Mutating a nanobody against glycine cleavage system H protein

The starting design is a 125-residue nanobody that sits against the glycine cleavage system H protein from Cellvibrionales, touching it with all three CDR loops and most extensively with CDR3. Every structure and outcome described here comes from computation, not from measurement.

The target sequence: MSNVKYTESHEWFSVDGDEVTVGITDFAQSQLGDVVFVELPEEGAELAAGDEVAVIESVKAAGDISLPFAATVVAINGALPDDPELVNSDPMGEGWFMRVRPQNPADLDQLLSADAYTALIDGE

The starting nanobody, numbered sequentially rather than by an antibody scheme: EVQLVESGGRLVRTGGSLRLSCAASGYTFSTFGMGWFRQAPGKEREVVAAISSRGSRTWYADSVKGRFTISRDNAKNTVYLQMNSLKPEDTAVYYCARAIFNLLSATDADLYNYWGQGTQVTVSS

In CDR3, Phe101 rests against the target's His10, Ala28, Gln31 and Leu32, and Leu103 also reaches target Leu32. The backbone of binder Leu104 hydrogen-bonds to that of target Ala62, and Asp108 pairs with target Lys60. From CDR2, Arg54 and Arg57 form salt bridges with the target's Asp51 and Glu57, while Phe32 in CDR1 lies on target Glu8 and Ser9. Each variant is made from, and compared with, the best design so far, called the parent sequence.

1. What happens with Thr28Arg/Asp108Tyr? Predicted affinity stays about the same, and the parent sequence is kept. In CDR1, Thr28 only grazes target Glu8, and arginine adds just a faint touch of target Gln110. In CDR3, Tyr108 replaces the salt bridge to target Lys60 with packing against it. An aromatic ring can lie along a lysine side chain, so this may be an even trade.

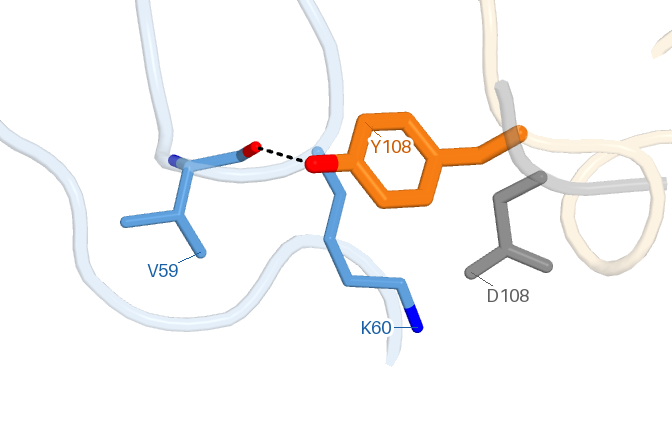
Asp108Tyr beside target Val59 and Lys60, with the old side chain in gray, the new one in orange and target residues in blue. Each close-up shows one of several predicted models, with close polar atoms joined by dashes; the description keeps to bonds found in a majority of the models.

2. How does Arg54Gly/Leu103Met fare? It is expected to bind about as well as the parent sequence, which stays. Glycine gives up CDR2's salt bridge to target Asp51 and its hydrogen bonds to target Gly50 and Glu52. Methionine keeps position 103 hydrophobic but shifts its packing from target Leu32 and Gly63 to Ala61. Arg54's contacts may be worth less than they appear, unless the methionine compensates.

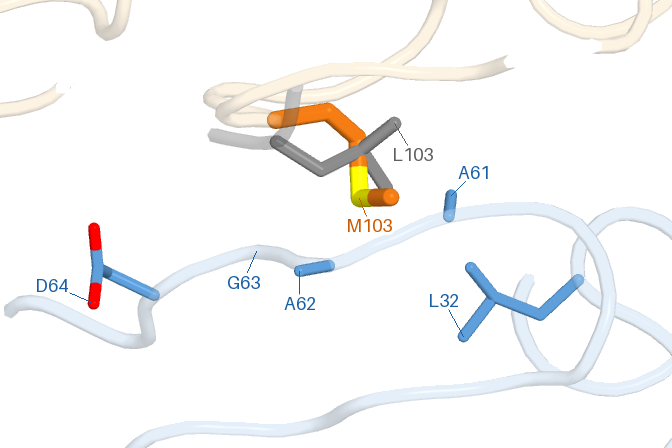
Leu103Met with target Leu32 and the stretch from Ala61 to Asp64.

3. What does Ser52Asp do in CDR2? Predicted affinity hardly moves, so the mutation is dropped. Serine sits at the fringe of target Glu52 and Asp64, and aspartate brings a negative charge close to both. Binder Ser56 loses its hydrogen bond to target Glu52, but Arg54 gains a salt bridge to that residue, which may offset the repulsion.

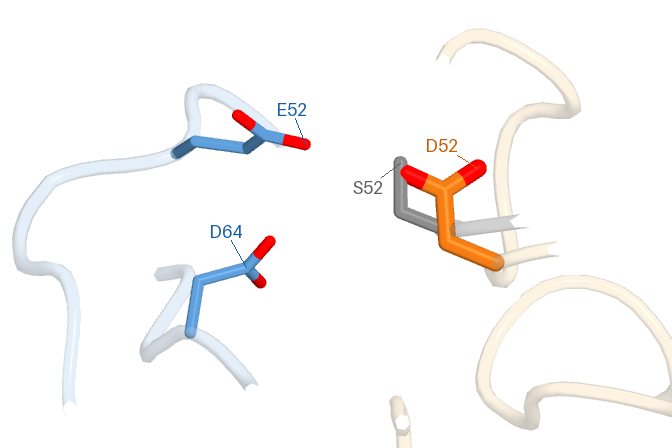
Ser52Asp next to the target's Glu52 and Asp64.

4. And Ser52Thr/Asn102Ser? This variant is level with the parent sequence in predicted affinity and is not kept. Threonine merely brushes target Asp64. In CDR3, the shorter Ser102 loses asparagine's hydrogen bond to target Ser66 and finds no stable partner. A new backbone hydrogen bond between binder Ser105 and target Ala62 may make up the difference.

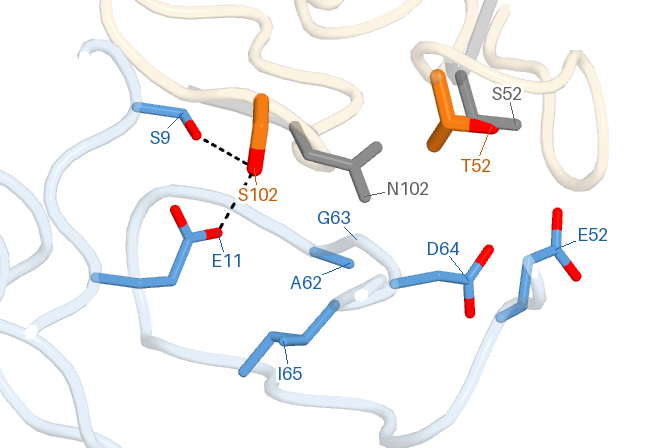
Asn102Ser and Ser52Thr among target residues including Ser9, Glu52 and Asp64.

5. What comes of Arg57Trp in CDR2? Predicted binding is essentially unchanged, and arginine stays. Tryptophan loses the salt bridge to target Glu57 and makes no lasting contact of its own, while the backbone of binder Thr28 gains a hydrogen bond to target Glu8. Exposed salt bridges often contribute little because water competes for both charges, which may apply here.

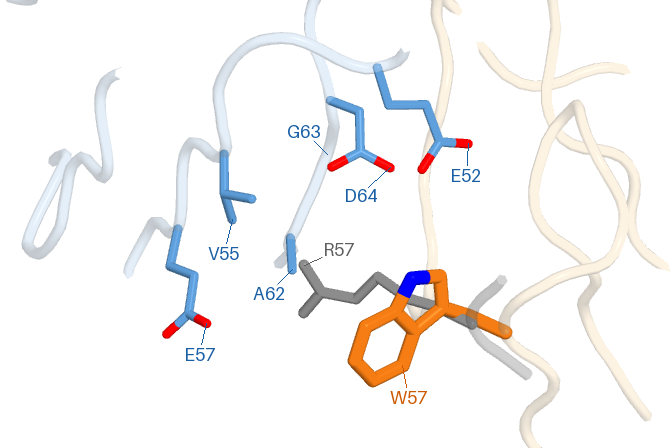
Arg57Trp with target residues including Glu52, Val55 and Glu57.

6. How does Leu104Tyr play out in CDR3? Predicted affinity increases, and this variant becomes the parent sequence. Tyrosine preserves the backbone hydrogen bond to target Ala62 and adds packing along target Ala62, Gly63 and Asp64. Alanine and glycine leave a strand's backbone accessible, which plausibly suits a flat ring. Neighbors adjust too: binder Asn102 gains a hydrogen bond to target Glu52 and Leu103 meets target Ala61, although Phe101 loses its packing with target His10 and Gln31.

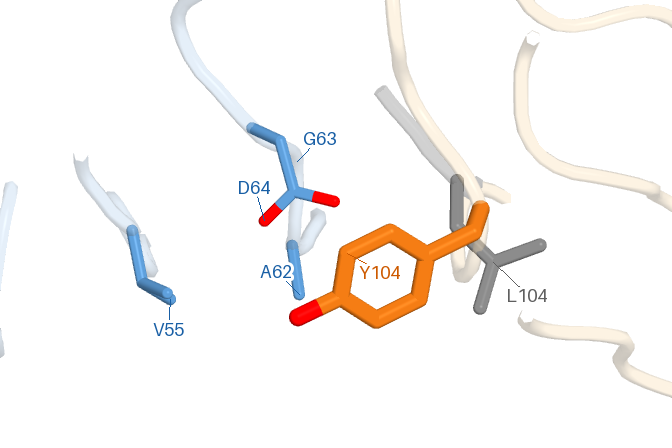
Leu104Tyr alongside target Val55, Ala62, Gly63 and Asp64.

7. What about Thr28Tyr/Asn102Tyr/Leu111Gln? Predicted affinity decreases sharply, and the variant is discarded. It cannot be placed reliably on the target, so its contacts are unknown. In the parent sequence, Thr28 is peripheral, Asn102 hydrogen-bonds to target Glu52 and the backbone of Asp64, and Leu111 leans on target Gln31 and Lys60. Tyrosine may be too bulky at 102, but the three mutations cannot be judged separately.

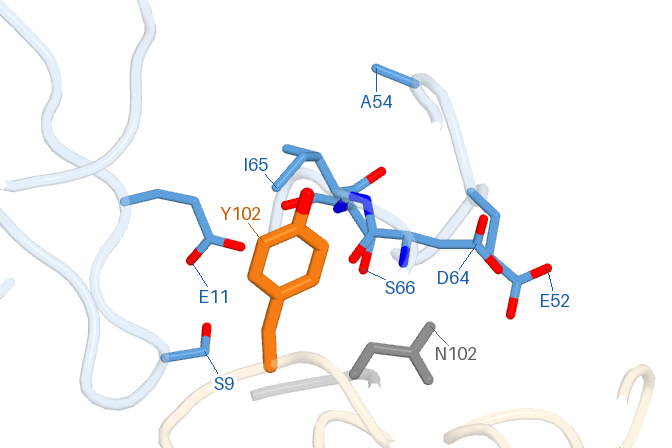
Asn102Tyr laid onto the parent sequence's pose, near target Glu52, Asp64 and Ser66.

8. Where does Ser52Asn/Phe101Met lead? The variant is expected to be a stronger binder, and both mutations carry forward. Asn52 only skims target Glu52 and Asp64. Where Phe101 lay against target Ser9 and Leu32, methionine contacts Ala28 and Leu32, and binder Leu103 regains its contact with that same leucine. A flexible hydrophobic chain may fit this helix face better than a rigid ring, though Asn52 could also contribute.

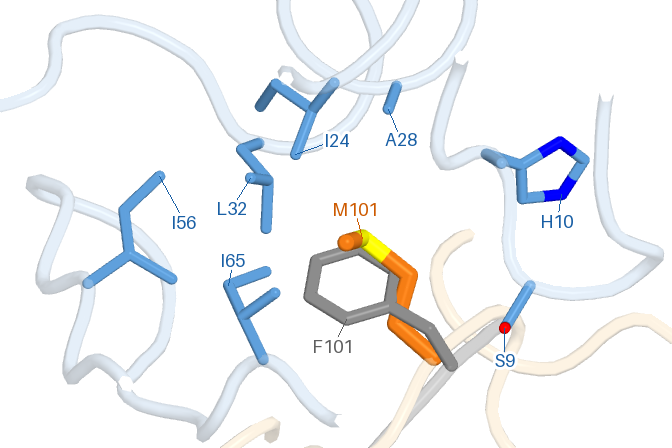
Phe101Met with target residues including Ser9, His10, Ala28 and Leu32.

9. What does Arg54Gly do on its own? It makes no appreciable difference to predicted affinity, so the parent sequence stands. By now Arg54 simply rests against target Glu52, without its original salt bridge, and glycine reduces that to a glancing contact. This CDR2 side chain appears dispensable.

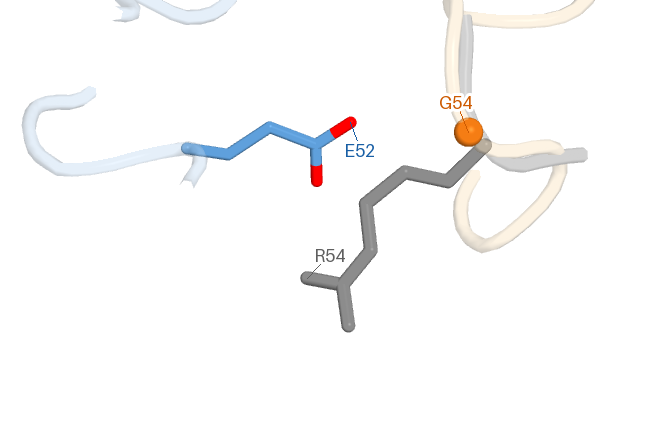
Arg54Gly beside the target's Glu52.

10. How does CDR3 respond to Ile100Pro? Predicted affinity decreases, and isoleucine stays. Ile100 packs against Gln31 on the target helix, whereas proline makes only faint contact with target Glu8, Ser9 and His10. Proline has less reach and also restricts the backbone, so the cost may come from lost helix packing, an altered loop shape or both.

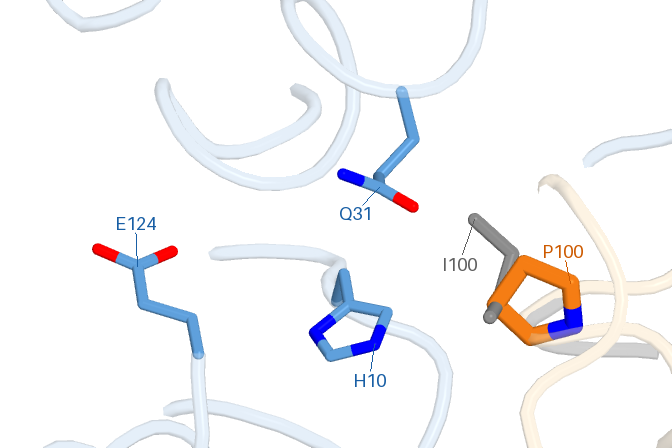
Ile100Pro with target His10, Gln31 and Glu124.

11. What is the effect of Leu103Ala/Tyr114Phe? This variant is expected to be a much weaker binder and is set aside. Leu103 spans target Leu32 and Ala61, but alanine only grazes target Ala62 and Gly63, and binder Met101 also slips off target Ala28. Position 114 has no consistent target contact with either ring. Lost hydrophobic bulk at 103 is the likelier cause, although Tyr114Phe could affect the loop internally.

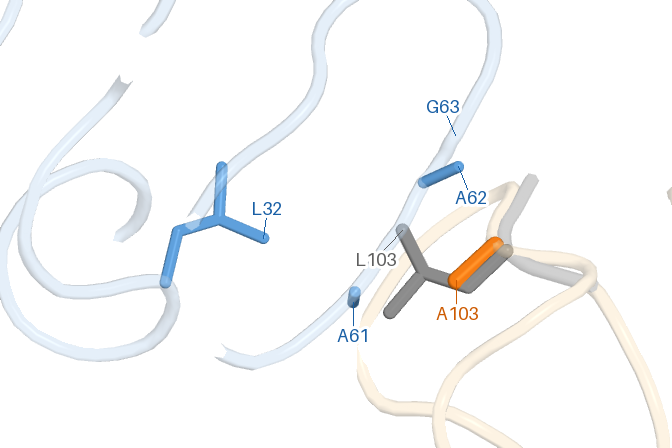
Leu103Ala with target Leu32, Ala61, Ala62 and Gly63.

12. How does Ile100Glu/Met101Tyr compare? Predicted affinity decreases steeply, and neither mutation is kept. Glu100 exchanges packing against target Gln31 for a negative charge near target Glu124. Tyr101 adds target His10 and Gln31 to methionine's contacts, yet binder Leu103 loses target Leu32, and Ser105 loses a hydrogen bond to the backbone of target Ala62. The charge at 100, a ring that displaces its neighbors, or both could be responsible.

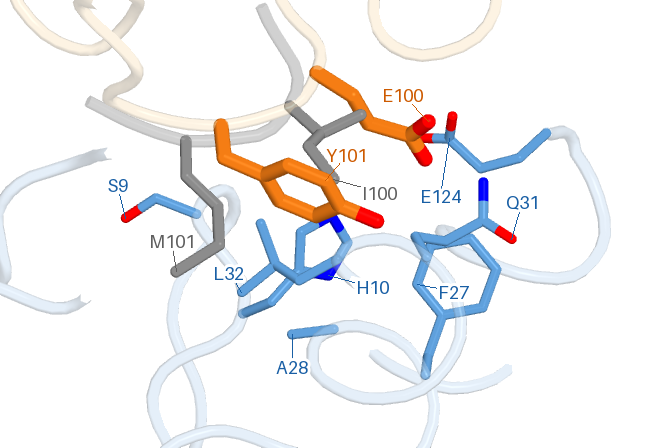
Met101Tyr and Ile100Glu near target His10, Gln31, Leu32 and Glu124.

13. What follows from Ser53Gly/Ile100Phe/Asn113Asp? Predicted affinity increases, and all three mutations join the parent sequence. Phe100 extends isoleucine's contact with target Gln31 to His10, Ala28 and Leu32, while position 53 in CDR2 remains marginal to target Glu52. Asp113 replaces a hydrogen bond to target Glu124 with a nearby like charge, and binder Leu111 leaves target Gln31. The ring is the most visible gain, but this variant cannot show which mutation helps.

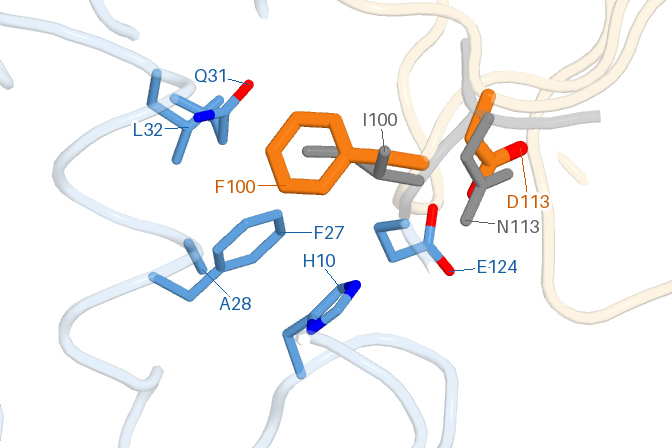
Ile100Phe and Asn113Asp with target residues including His10, Gln31 and Glu124.

14. How does Asn102His turn out? The variant is expected to be a weaker binder, so asparagine remains. Histidine keeps the backbone hydrogen bond and packing with target Asp64, but hydrogen-bonds to target Ser66 instead of Glu52. Binder Arg57 also loses the salt bridge it now makes with target Asp64. Despite gains elsewhere, including a bond from binder Ser56 to target Glu52, the compact amide seems to fit this acidic patch better.

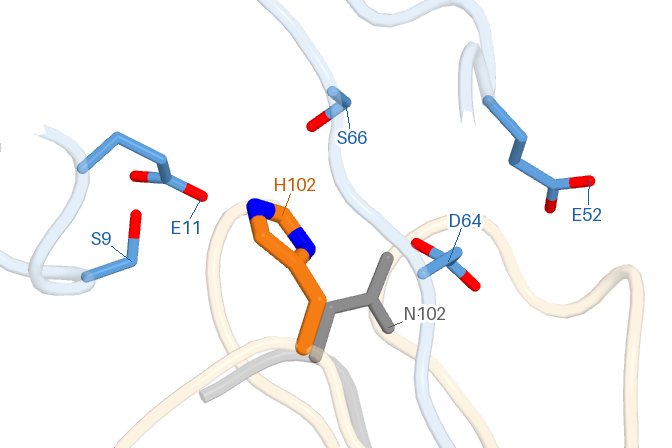
Asn102His among target Ser9, Glu11, Glu52, Asp64 and Ser66.

15. What happens when Phe100Ile restores the earlier residue? Predicted affinity is about the same, and the parent sequence keeps phenylalanine. Isoleucine contacts only target Gln31, and binder Asn52 loses a hydrogen bond to target Glu52. In exchange, Leu111 returns to target Gln31 and Asp108 recovers its salt bridge to target Lys60. The ring alone therefore does not explain the gain in variant 13. Ser53Gly or Asn113Asp presumably contributes, though the contacts do not show how.

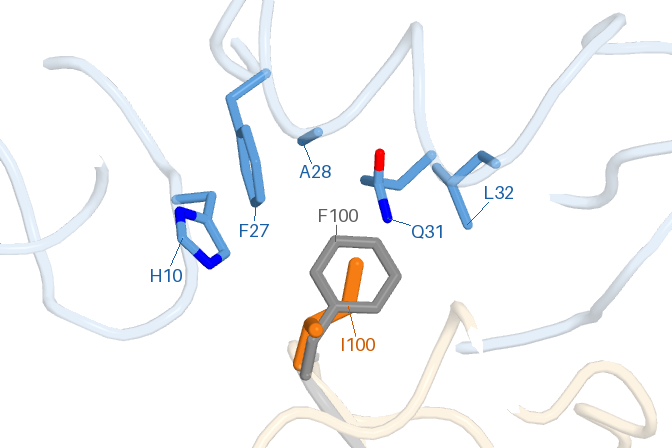
Phe100Ile with target His10, Phe27, Ala28, Gln31 and Leu32.

16. What does Asn102Gly/Tyr104Pro/Leu111Val do? It brings a large decrease in predicted affinity and is not adopted. Gly102 retains the backbone bond to target Asp64 but loses the packing there and the bond to target Glu52. Pro104 still lies on target Ala62 and Gly63, but the backbone hydrogen bond to Ala62 is gone. Val111 touches target Lys60 as leucine did. Glycine loosens a backbone and proline lacks an amide hydrogen, so together they may disrupt pairing with the target strand.

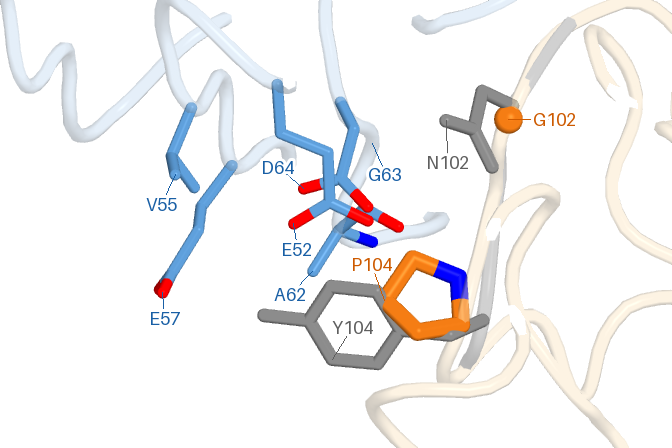
Tyr104Pro and Asn102Gly with target residues including Glu52, Ala62 and Asp64.

The best design overall is variant 13, which carries Ser52Asn/Ser53Gly/Ile100Phe/Phe101Met/Leu104Tyr/Asn113Asp. Its interface is modelled with confidence, and it is expected to be a much stronger binder than the starting nanobody.

Its sequence: EVQLVESGGRLVRTGGSLRLSCAASGYTFSTFGMGWFRQAPGKEREVVAAINGRGSRTWYADSVKGRFTISRDNAKNTVYLQMNSLKPEDTAVYYCARAFMNLYSATDADLYDYWGQGTQVTVSS

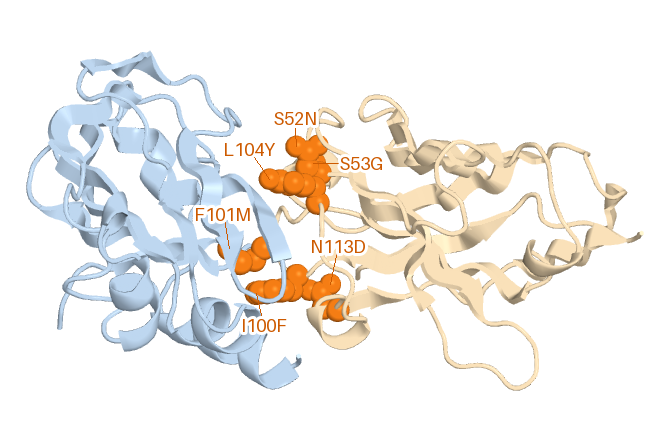
The final complex, with the target in pale blue, the binder in pale orange and side chains that differ from the start as orange spheres.

What does this target want from a binder? The predictions favor an interface carried by CDR3 positions 100 to 104. Facing the target helix at Ala28, Gln31 and Leu32, they favor hydrophobic side chains: phenylalanine or isoleucine at 100, methionine at 101 and something the size of leucine at 103. Along the target strand from Ala62 to Asp64, they favor backbone hydrogen bonds from 102 and 104, with asparagine at 102 reaching target Glu52. Tyrosine at 104 is the one improvement traced to a single mutation.

The predictions disfavor proline at 100 and histidine at 102. Glutamate at 100, tyrosine at 101, tyrosine or glycine at 102, alanine at 103 and proline at 104 are also suspect, although each appears only alongside other mutations. The starting salt bridges from binder positions 54, 57 and 108 can each be lost with little predicted cost. Even on this acidic target, modelled binding seems to depend more on close packing and backbone pairing than on matching charges.